Engineer: The target is a bacterial Roadblock/LAMTOR2 domain-containing protein, with this sequence: MSFEEILQSIVDDCGGGCGAALMGLDGVAIATASPSVGIAADDPLEGDVTNAGIEFGRILVEMTKASDSLGTGPLREAVISLARVTLIFHGVDEELILALALRPDGNLGKARYLIRRNLPGIRAEL

The starting antibody Fv is: VH: EVQLVQSGAEVKKPGESLKISCKGSGYKFSSGSIGWVRQMPGKGLEWMGIIYLRIDYIRYSPSFQGQVTISADKSITTAYLQWSSLKASDTAMYYCARRVYLGTTGVLLLWGQGTLVTVSS VL: DIVMTQTPLSSPVTLGQPASISCRSSQSLLDSEGDEALSWLQQRPGQPPRLLIYEASNRASGVPDRFSGSGAGTDFTLKISRVEAEDVGVYYCMQTPKRQYTFGGGTKVEIK

Predicted complex (target, then binder):
């Protein structure tokens, strides 16, 4: 499967998926996916999580620096619950992250499971 | 057989350019990443950087950013390490290694035989 | 940066006797999956490095069972239960939980 196909399956199979991206913390998007049923009219990201990844990527870098200062290890995942979207960022490897956007009432537990289930397949192709 | 075969030893003068190669065979070259490791004479191992071959994404160790160029030609299953102007301090053994995931950890599983680069006047 | 400190720098060992190599990291090596992201490499004289142990305790394919790894967090150990002549070389620990790999300084195992 391509990275886009893997991301597509995550977005479509989780509850309330709005978009996903595989990207670098430097803001380079490698692959993206939006819902196959179409982009919801009230989705503030319009099916494209990459701008959120760029903006929050700077914050994730600062979180990593803070954890380095404390000796607590690399960032595993971050869940950011906002008024109009829930964002999940998960480490893929040292350079890459997976970003997923959900509706605020989306199924966070299933989304986290689907991300973790697909990490081995993504890593094997890197 | 699965292997990485590097280009032969080089003797160069300061200021000269150099491009050394790492050819993979016996596996799908594009479905992995190739890292480069320096070992200065009598010293330990130093990470230089990595190329993600599937996506042509390159990351350098901060110590090597701007000092070398990592590249690949997937049509001939070959990765490259390149200097535009060698210094005597570049004298070292250079290894390429294929990173794979074993379990949840990315490891340098498959190593080339090394390319000795000697830079002297 | 994670600093990897190995001791001893040199480990002269009588054939058939055990050897023990320590690696201490400046930060925990626990990764996002709950595994220890610590590997051990062997470099025999004149040869490239070879993976021995990954995830602190898992032997790579083809590595004899006299090699074992243990440890968690910041403290890790490689043991050779009975040193053989072919085990002469330099052993490196290596971590991957940060953006780039860092290596320990190496431990030379030699026959006395």
């Amino acid at each position: 499967m391509s990275f886009e196909e893997i991301l597509q399956s995550i977005v479509d199979d989780c509850g309330g998926g709005c978009g996903a991206a595989l990207m670098g913390l430097d803001g380079v998007a490698i692959a993206t996916a939006s819902p196959s049923v179409g982009i919801a009219a009230d989705d503030p990201l319009e099916g494209d999580v990459t701008n959120a990844g760029i903006e929050f990527g700077r914050i994730l870098v600062e979180m990593t620096k803070a954890s380095d200062s404390l000796g607590t290890g690399p960032l595993r995942e971050a869940v950011i619950s906002l008024a109009r979207v829930t964002l999940i960022f998960h480490g893929v490897d040292e350079e890459l992250i997976l970003a997923l956007a959900l509706r605020p009432d989306g199924n966070l537990g299933k989304a986290r499971y689907l991300i973790r289930r697909n990490l081995p397949g993504i890593r094997a192709e890197l | 057989e699965v292997q990485l075969v590097q280009s032969g030893a080089e003797v160069k003068k300061p200021g000269e350019s150099l491009k050394i190669s790492c050819k993979g065979s016996g596996y799908k070259f594009s479905s992995g990443s190739i890292g480069w490791v320096r070992q200065m004479p009598g010293k330990g191992l130093e990470w230089m950087g990595i190329i993600y071959l599937r996506i042509d994404y390159i990351r350098y160790s901060p110590s090597f950013q701007g000092q070398v160029t990592i590249s690949a030609d997937k049509s001939i299953t070959t990765a490259y390490l390149q200097w535009s102007s060698l210094k005597a301090s570049d004298t070292a053994m250079y290894y390429c290694a294929r990173r794979v995931y074993l379990g949840t950890t990315g490891v340098l599983l498959l190593w080339g035989q090394g390319t000795l680069v000697t830079v002297s006047s | 940066d994670i600093v990897m400190t190995q001791t001893p720098l040199s480990s002269p060992v009588t054939l058939g006797q055990p050897a023990s190599i320590s690696c201490r990291s400046s930060q925990s090596l626990l990764d996002s999956e709950g595994d220890e992201a610590l590997s051990w490499l062997q470099q025999r004289p004149g040869q490239p490095p070879r993976l021995l142990i990954y995830e602190a305790s898992n032997r790579a394919s083809g590595v004899p069972d006299r090699f074992s790894g243990s440890g968690a967090g910041t403290d890790f150990t490689l043991k050779i239960s009975r040193v053989e002549a072919e085990d002469v070389g330099v052993y490196y620990c290596m971590q991957t939980p940060k953006r780039q790999y860092t290596f320990g300084g190496g431990t030379k195992v030699e026959i006395k």

Analyst: Every verdict on binding rests on a predicted interface, so structures and outcomes alike are computed, not measured.

Engineer: Numbering each chain sequentially, with H: for heavy, L: for light and no prefix for the target, what does L:arginine 99 to aspartate do in CDR-L3?

Analyst: The variant is expected to be a much weaker binder than the start. L:Arg99 rests against target Leu25, while the aspartate version has no reliable placement. Target Glu94 and Glu95 lie nearby, so the reversed charge probably brings repulsion.

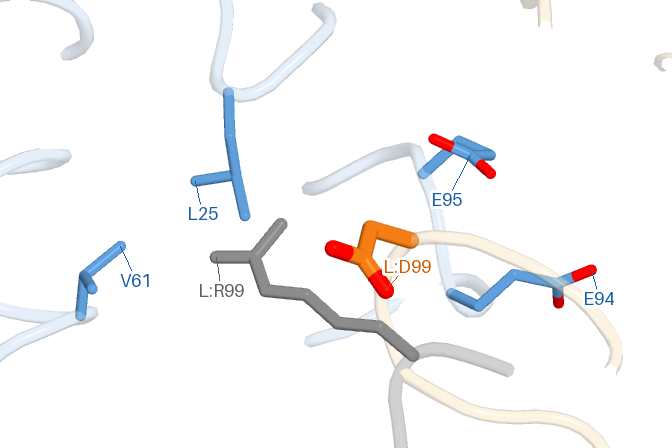
L:arginine 99 to aspartate, with the old side chain in gray, the new in orange, and target Leu25, Val61, Glu94 and Glu95 in blue. Here and below, any dashes link polar atoms that lie close in one sampled model; a bond that most other predictions lack is treated as absent in the text.

Engineer: What about L:glutamate 33 to methionine, in CDR-L1?

Analyst: A much weaker binder is expected. L:Glu33 forms salt bridges with target Arg116 and Arg123. Methionine has no charge to offer these helical arginines, which may be why no convincing bound arrangement emerges.

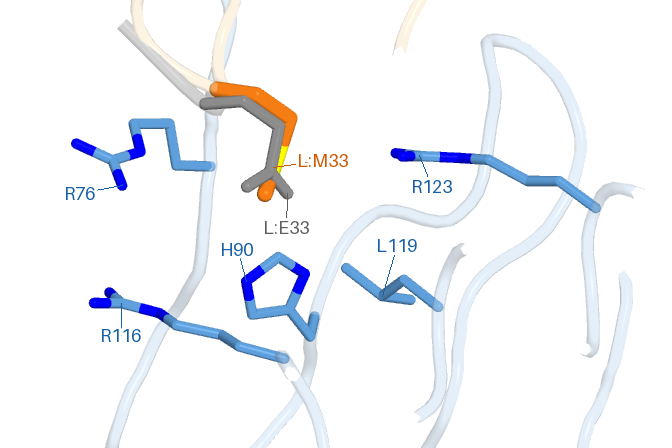
L:glutamate 33 to methionine, near target Arg76, Arg116 and Arg123.

Engineer: How does H:tyrosine 52 to phenylalanine fare in CDR-H2?

Analyst: It is expected to be a weaker binder. H:Tyr52 hydrogen-bonds to target Asp93 and lies against Asp93, Glu95, Leu96 and Leu126. With phenylalanine the docking is uncertain. Only the hydroxyl is removed, which suggests that its hydrogen bond matters here.

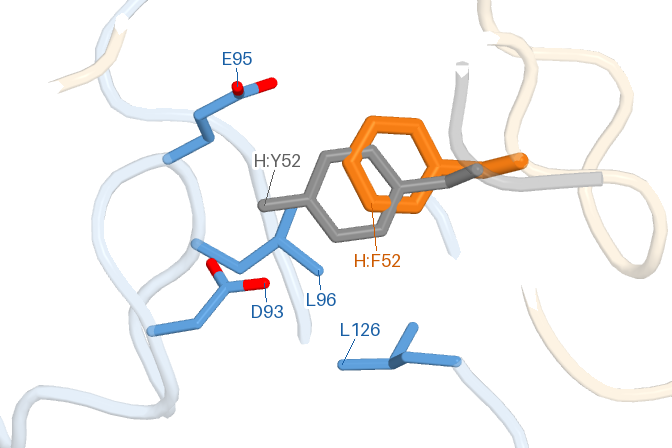
H:tyrosine 52 to phenylalanine, with target Asp93, Glu95, Leu96 and Leu126.

Engineer: And the same exchange in CDR-H3, H:tyrosine 101 to phenylalanine?

Analyst: Predicted binding is about the same, so the substitution is not kept. Both rings lean on target Arg123, and phenylalanine also meets Asp93. The ring appears to do most of the work at this position.

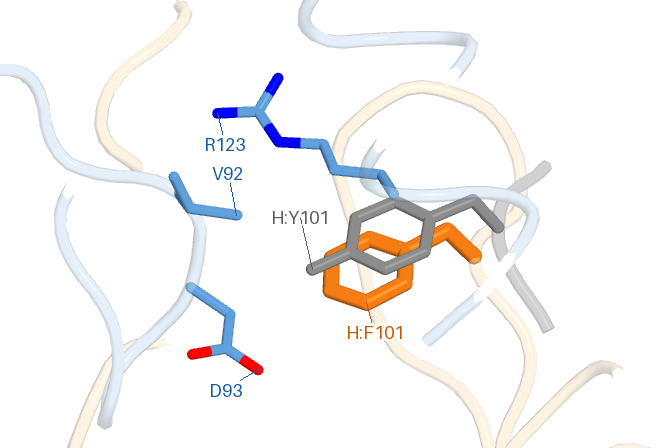
H:tyrosine 101 to phenylalanine, beside target Val92, Asp93 and Arg123.

Engineer: Back in CDR-H2, what comes of H:tyrosine 52 to histidine?

Analyst: This one is expected to be a much weaker binder, and its contacts cannot be assigned with confidence. Histidine is shorter and more polar, so it may give up both the bond to target Asp93 and the packing against Leu96 and Leu126. That would fit its faring worse than phenylalanine.

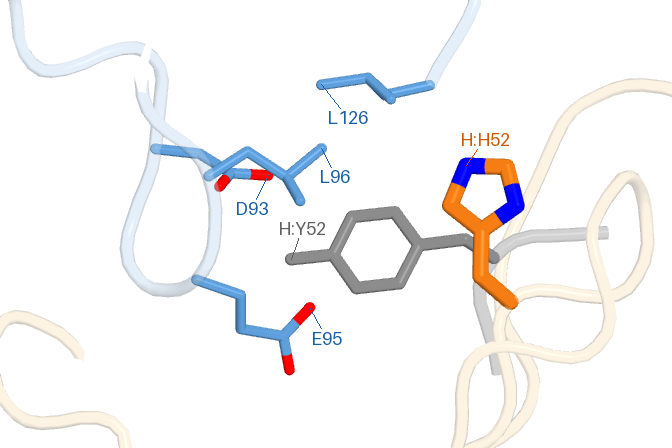
H:tyrosine 52 to histidine, among target Asp93, Glu95, Leu96 and Leu126.

Engineer: The next step is H:glycine 32 to arginine, in CDR-H1. What happens?

Analyst: The expectation is a weaker binder. H:Gly32 only grazes target Leu126, whereas arginine hydrogen-bonds to the backbone of Ala124. That added bond does not explain the decline; perhaps the loop needs glycine's small size or flexibility.

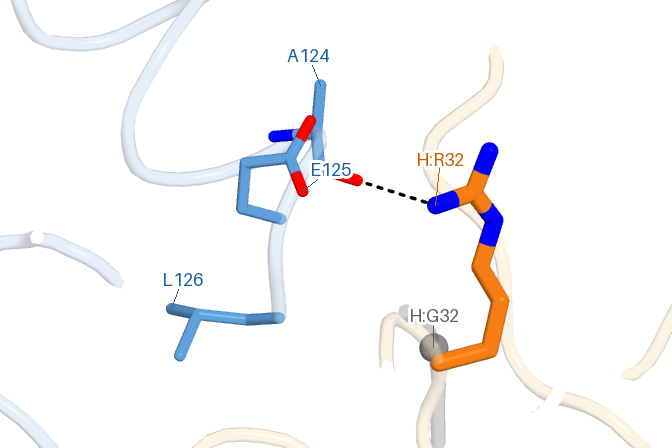
H:glycine 32 to arginine, with target Ala124, Glu125 and Leu126.

Engineer: And H:glycine 32 to leucine?

Analyst: That is expected to make a much weaker binder. The faint contact with target Leu126 gives way to a complex too uncertain to read. A branched side chain may be even harder to accommodate than a flexible arginine.

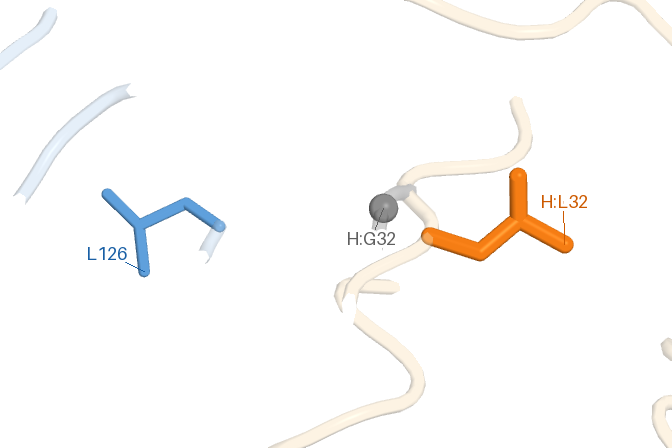
H:glycine 32 to leucine, next to target Leu126.

Engineer: One residue along, what does H:serine 33 to alanine do?

Analyst: It too is expected to be a much weaker binder. H:Ser33 hydrogen-bonds to the backbone of target Leu126 through both its own backbone and its side chain. The alanine variant has no dependable placement, plausibly because the hydroxyl helps anchor the end of the target chain.

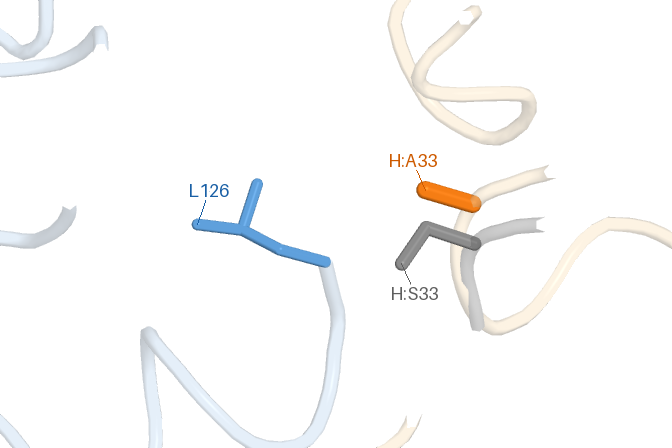
H:serine 33 to alanine, beside target Leu126.

Engineer: Returning to CDR-L1, how about L:glutamate 33 to glutamine?

Analyst: Here a weaker binder is expected, with no trustworthy bound structure. Glutamine keeps glutamate's shape but cannot form its salt bridges with target Arg116 and Arg123. Taken with methionine, this suggests that the charge matters and polarity is only a partial replacement.

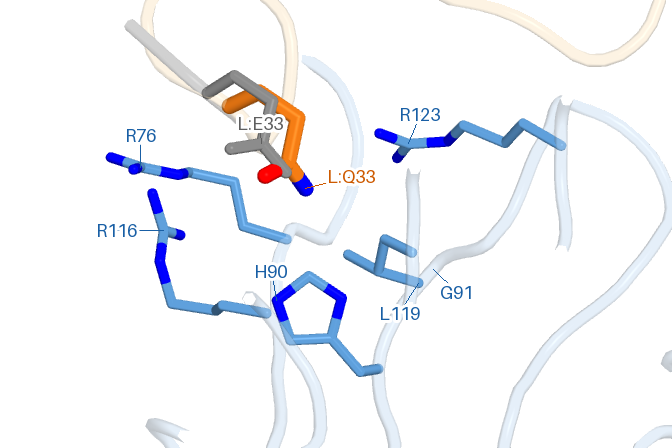
L:glutamate 33 to glutamine, laid onto the earlier design's pose, with target Arg76, Arg116 and Arg123.

Engineer: What follows from H:arginine 54 to lysine, in CDR-H2?

Analyst: Expected binding is essentially unchanged, and arginine stays. Lysine retains the contact with target Phe3 and the salt bridge to Glu125, though not the packing against that glutamate. Either long, positive side chain seems to serve.

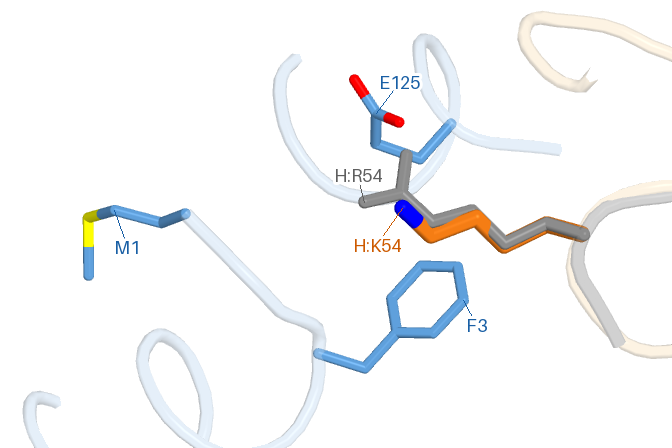
H:arginine 54 to lysine, near target Met1, Phe3 and Glu125.

Engineer: And H:serine 33 to asparagine, in CDR-H1?

Analyst: It is expected to be a weaker binder than the start, which remains the best design so far. The modelled complex is too doubtful to show whether the bonds to target Leu126 survive. Asparagine can still hydrogen-bond, perhaps why it costs less than alanine, but its larger amide may fit poorly.

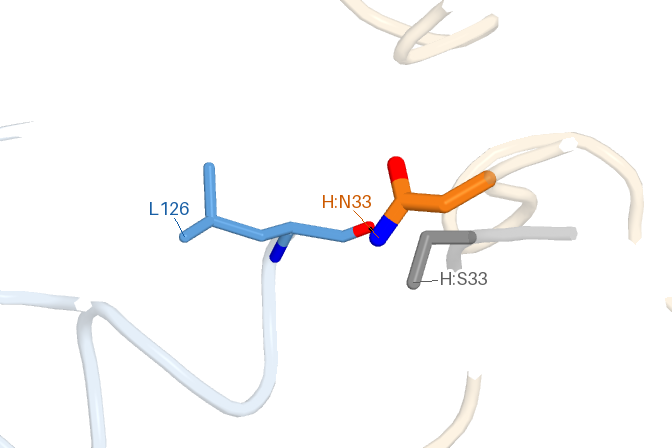
H:serine 33 to asparagine, with target Leu126.

Engineer: What about L:aspartate 31 to asparagine, in CDR-L1?

Analyst: This variant is expected to be a stronger binder and becomes the best design so far. L:Asp31 just brushes target Arg76, and L:Asn31 is similarly marginal against Pro74 in the same loop. A negative charge is removed, but these contacts do not explain the gain.

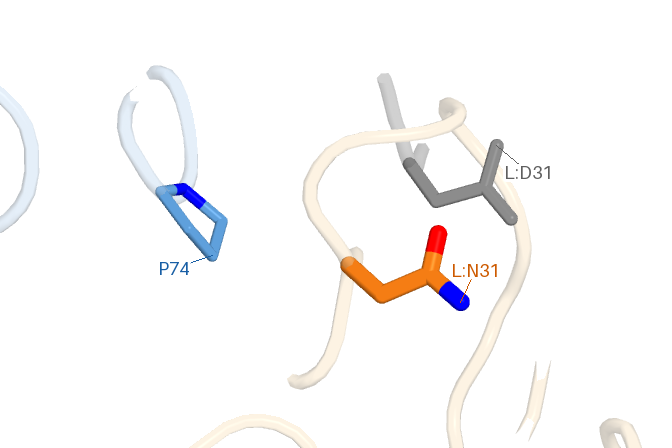
L:aspartate 31 to asparagine, near target Pro74.

Engineer: With L:Asn31 in place, how does H:tyrosine 57 to tryptophan fare in CDR-H2?

Analyst: A stronger binder is expected, and the substitution is carried forward. H:Tyr57 hydrogen-bonds to target Asp26 and sits against Val28, Ile30 and Leu96. Tryptophan keeps only the Ile30 and Leu96 contacts, and H:Arg59 loses its salt bridge to Asp26. The broader ring may cover these hydrophobic strand residues well enough to outweigh the losses.

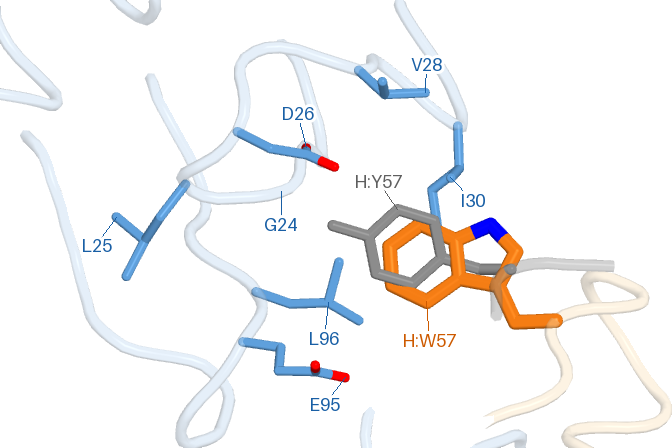
H:tyrosine 57 to tryptophan, with target Asp26, Val28, Ile30 and Leu96.

Engineer: On that design, what does L:glutamine 100 to proline do in CDR-L3?

Analyst: The result is expected to be a stronger binder, making it the best design so far. Neither residue holds a steady contact with the target. Elsewhere, L:Arg99 gains a salt bridge to target Glu94 and H:Trp57 gains packing against Glu95, while L:Arg99 stops packing against Glu95 and H:Arg54 loses a hydrogen bond to the Met1 backbone. Proline restricts the backbone, so it may act indirectly by positioning the neighbouring arginine.

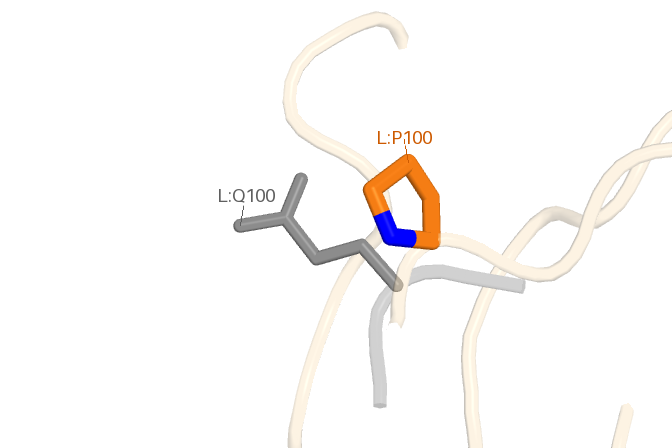
L:glutamine 100 to proline, with no target residue close enough to be drawn.

Engineer: With that proline kept, what about L:arginine 99 to methionine?

Analyst: It is expected to be a weaker binder, so arginine stays. L:Arg99 now forms salt bridges with target Glu94 and Glu95, along with packing and a backbone hydrogen bond to Glu94. Methionine retains only the packing. Among other shifts, H:Arg99 on the heavy chain trades its salt bridge to Asp93 for one to Glu94. As with aspartate, the likely lesson is that this acidic loop prefers a positive partner.

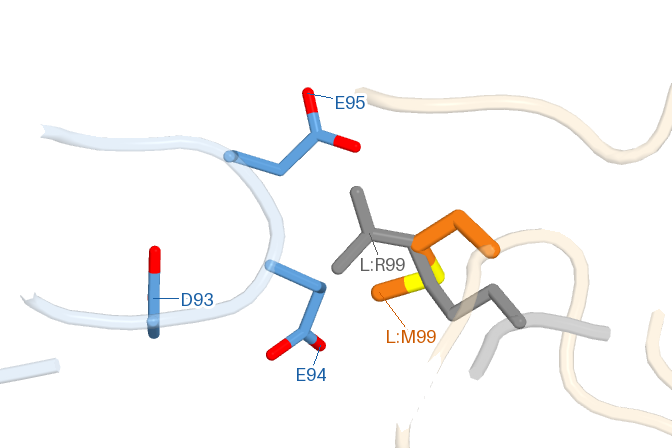
L:arginine 99 to methionine, beside target Asp93, Glu94 and Glu95.

Engineer: And H:glycine 32 to methionine, in CDR-H1?

Analyst: Against the best design so far, it is expected to be a weaker binder. Glycine skims target Ala124, Glu125 and Leu126, while methionine finds no lasting contact. Like arginine and leucine, it may disturb a loop that suits glycine.

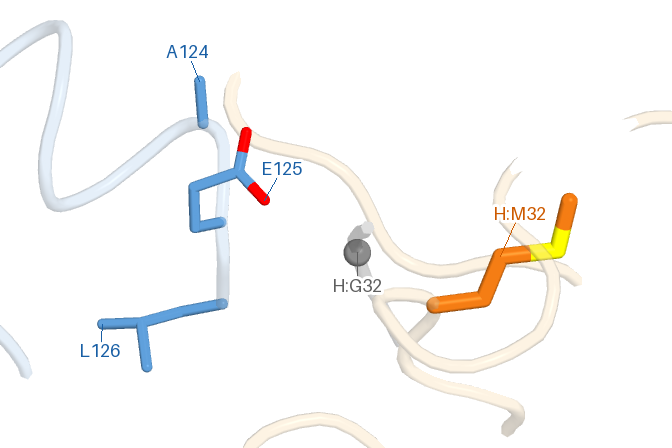
H:glycine 32 to methionine, near target Ala124, Glu125 and Leu126.

Engineer: Which design comes out best overall?

Analyst: The one combining L:aspartate 31 to asparagine, H:tyrosine 57 to tryptophan and L:glutamine 100 to proline. It is expected to be a much stronger binder than the start, and its interface is predicted with confidence. Its sequence is: VH: EVQLVQSGAEVKKPGESLKISCKGSGYKFSSGSIGWVRQMPGKGLEWMGIIYLRIDWIRYSPSFQGQVTISADKSITTAYLQWSSLKASDTAMYYCARRVYLGTTGVLLLWGQGTLVTVSS VL: DIVMTQTPLSSPVTLGQPASISCRSSQSLLNSEGDEALSWLQQRPGQPPRLLIYEASNRASGVPDRFSGSGAGTDFTLKISRVEAEDVGVYYCMQTPKRPYTFGGGTKVEIK

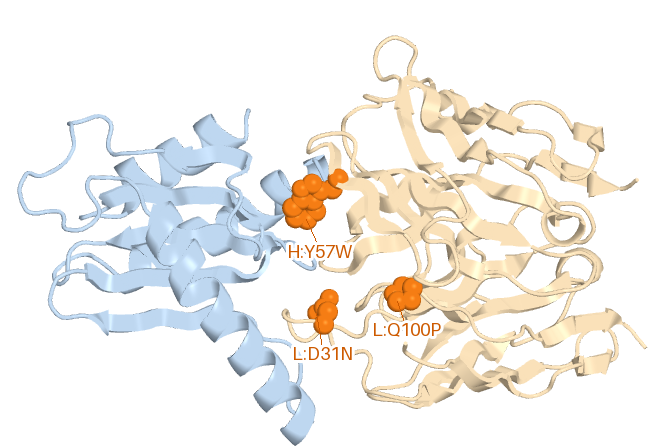
The whole final complex, with the target in pale blue, the binder in pale orange and the side chains that differ from the start as orange spheres.

Engineer: So what does this target want from a binder?

Analyst: The predictions favor matched charges. Positive side chains meet the target's acidic stretch, with H:Arg99 at Asp93, L:Arg99 at Glu94 and Glu95, and H:Arg59 at Glu95. Target Glu125 accepts H:Arg54 or a lysine, while Arg123 pairs with the negative L:Glu33.

They also favor hydrophobic cover, from H:Trp57 over Ile30 and Leu96 and from H:Ile55 against Phe3, Ile30 and Leu126. An aromatic ring such as H:Tyr101 suits Arg123, and the small, hydroxyl-bearing H:Ser33 suits the Leu126 backbone. L:Asn31 and L:Pro100 are preferred despite little or no direct contact.

The changes they disfavor are removing the charge of L:Glu33, removing or reversing that of L:Arg99, adding bulk at H:Gly32, and replacing H:Ser33 with alanine or asparagine. They also prefer H:Tyr52 to phenylalanine or histidine in the starting design, although it is not among the final design's main contacts.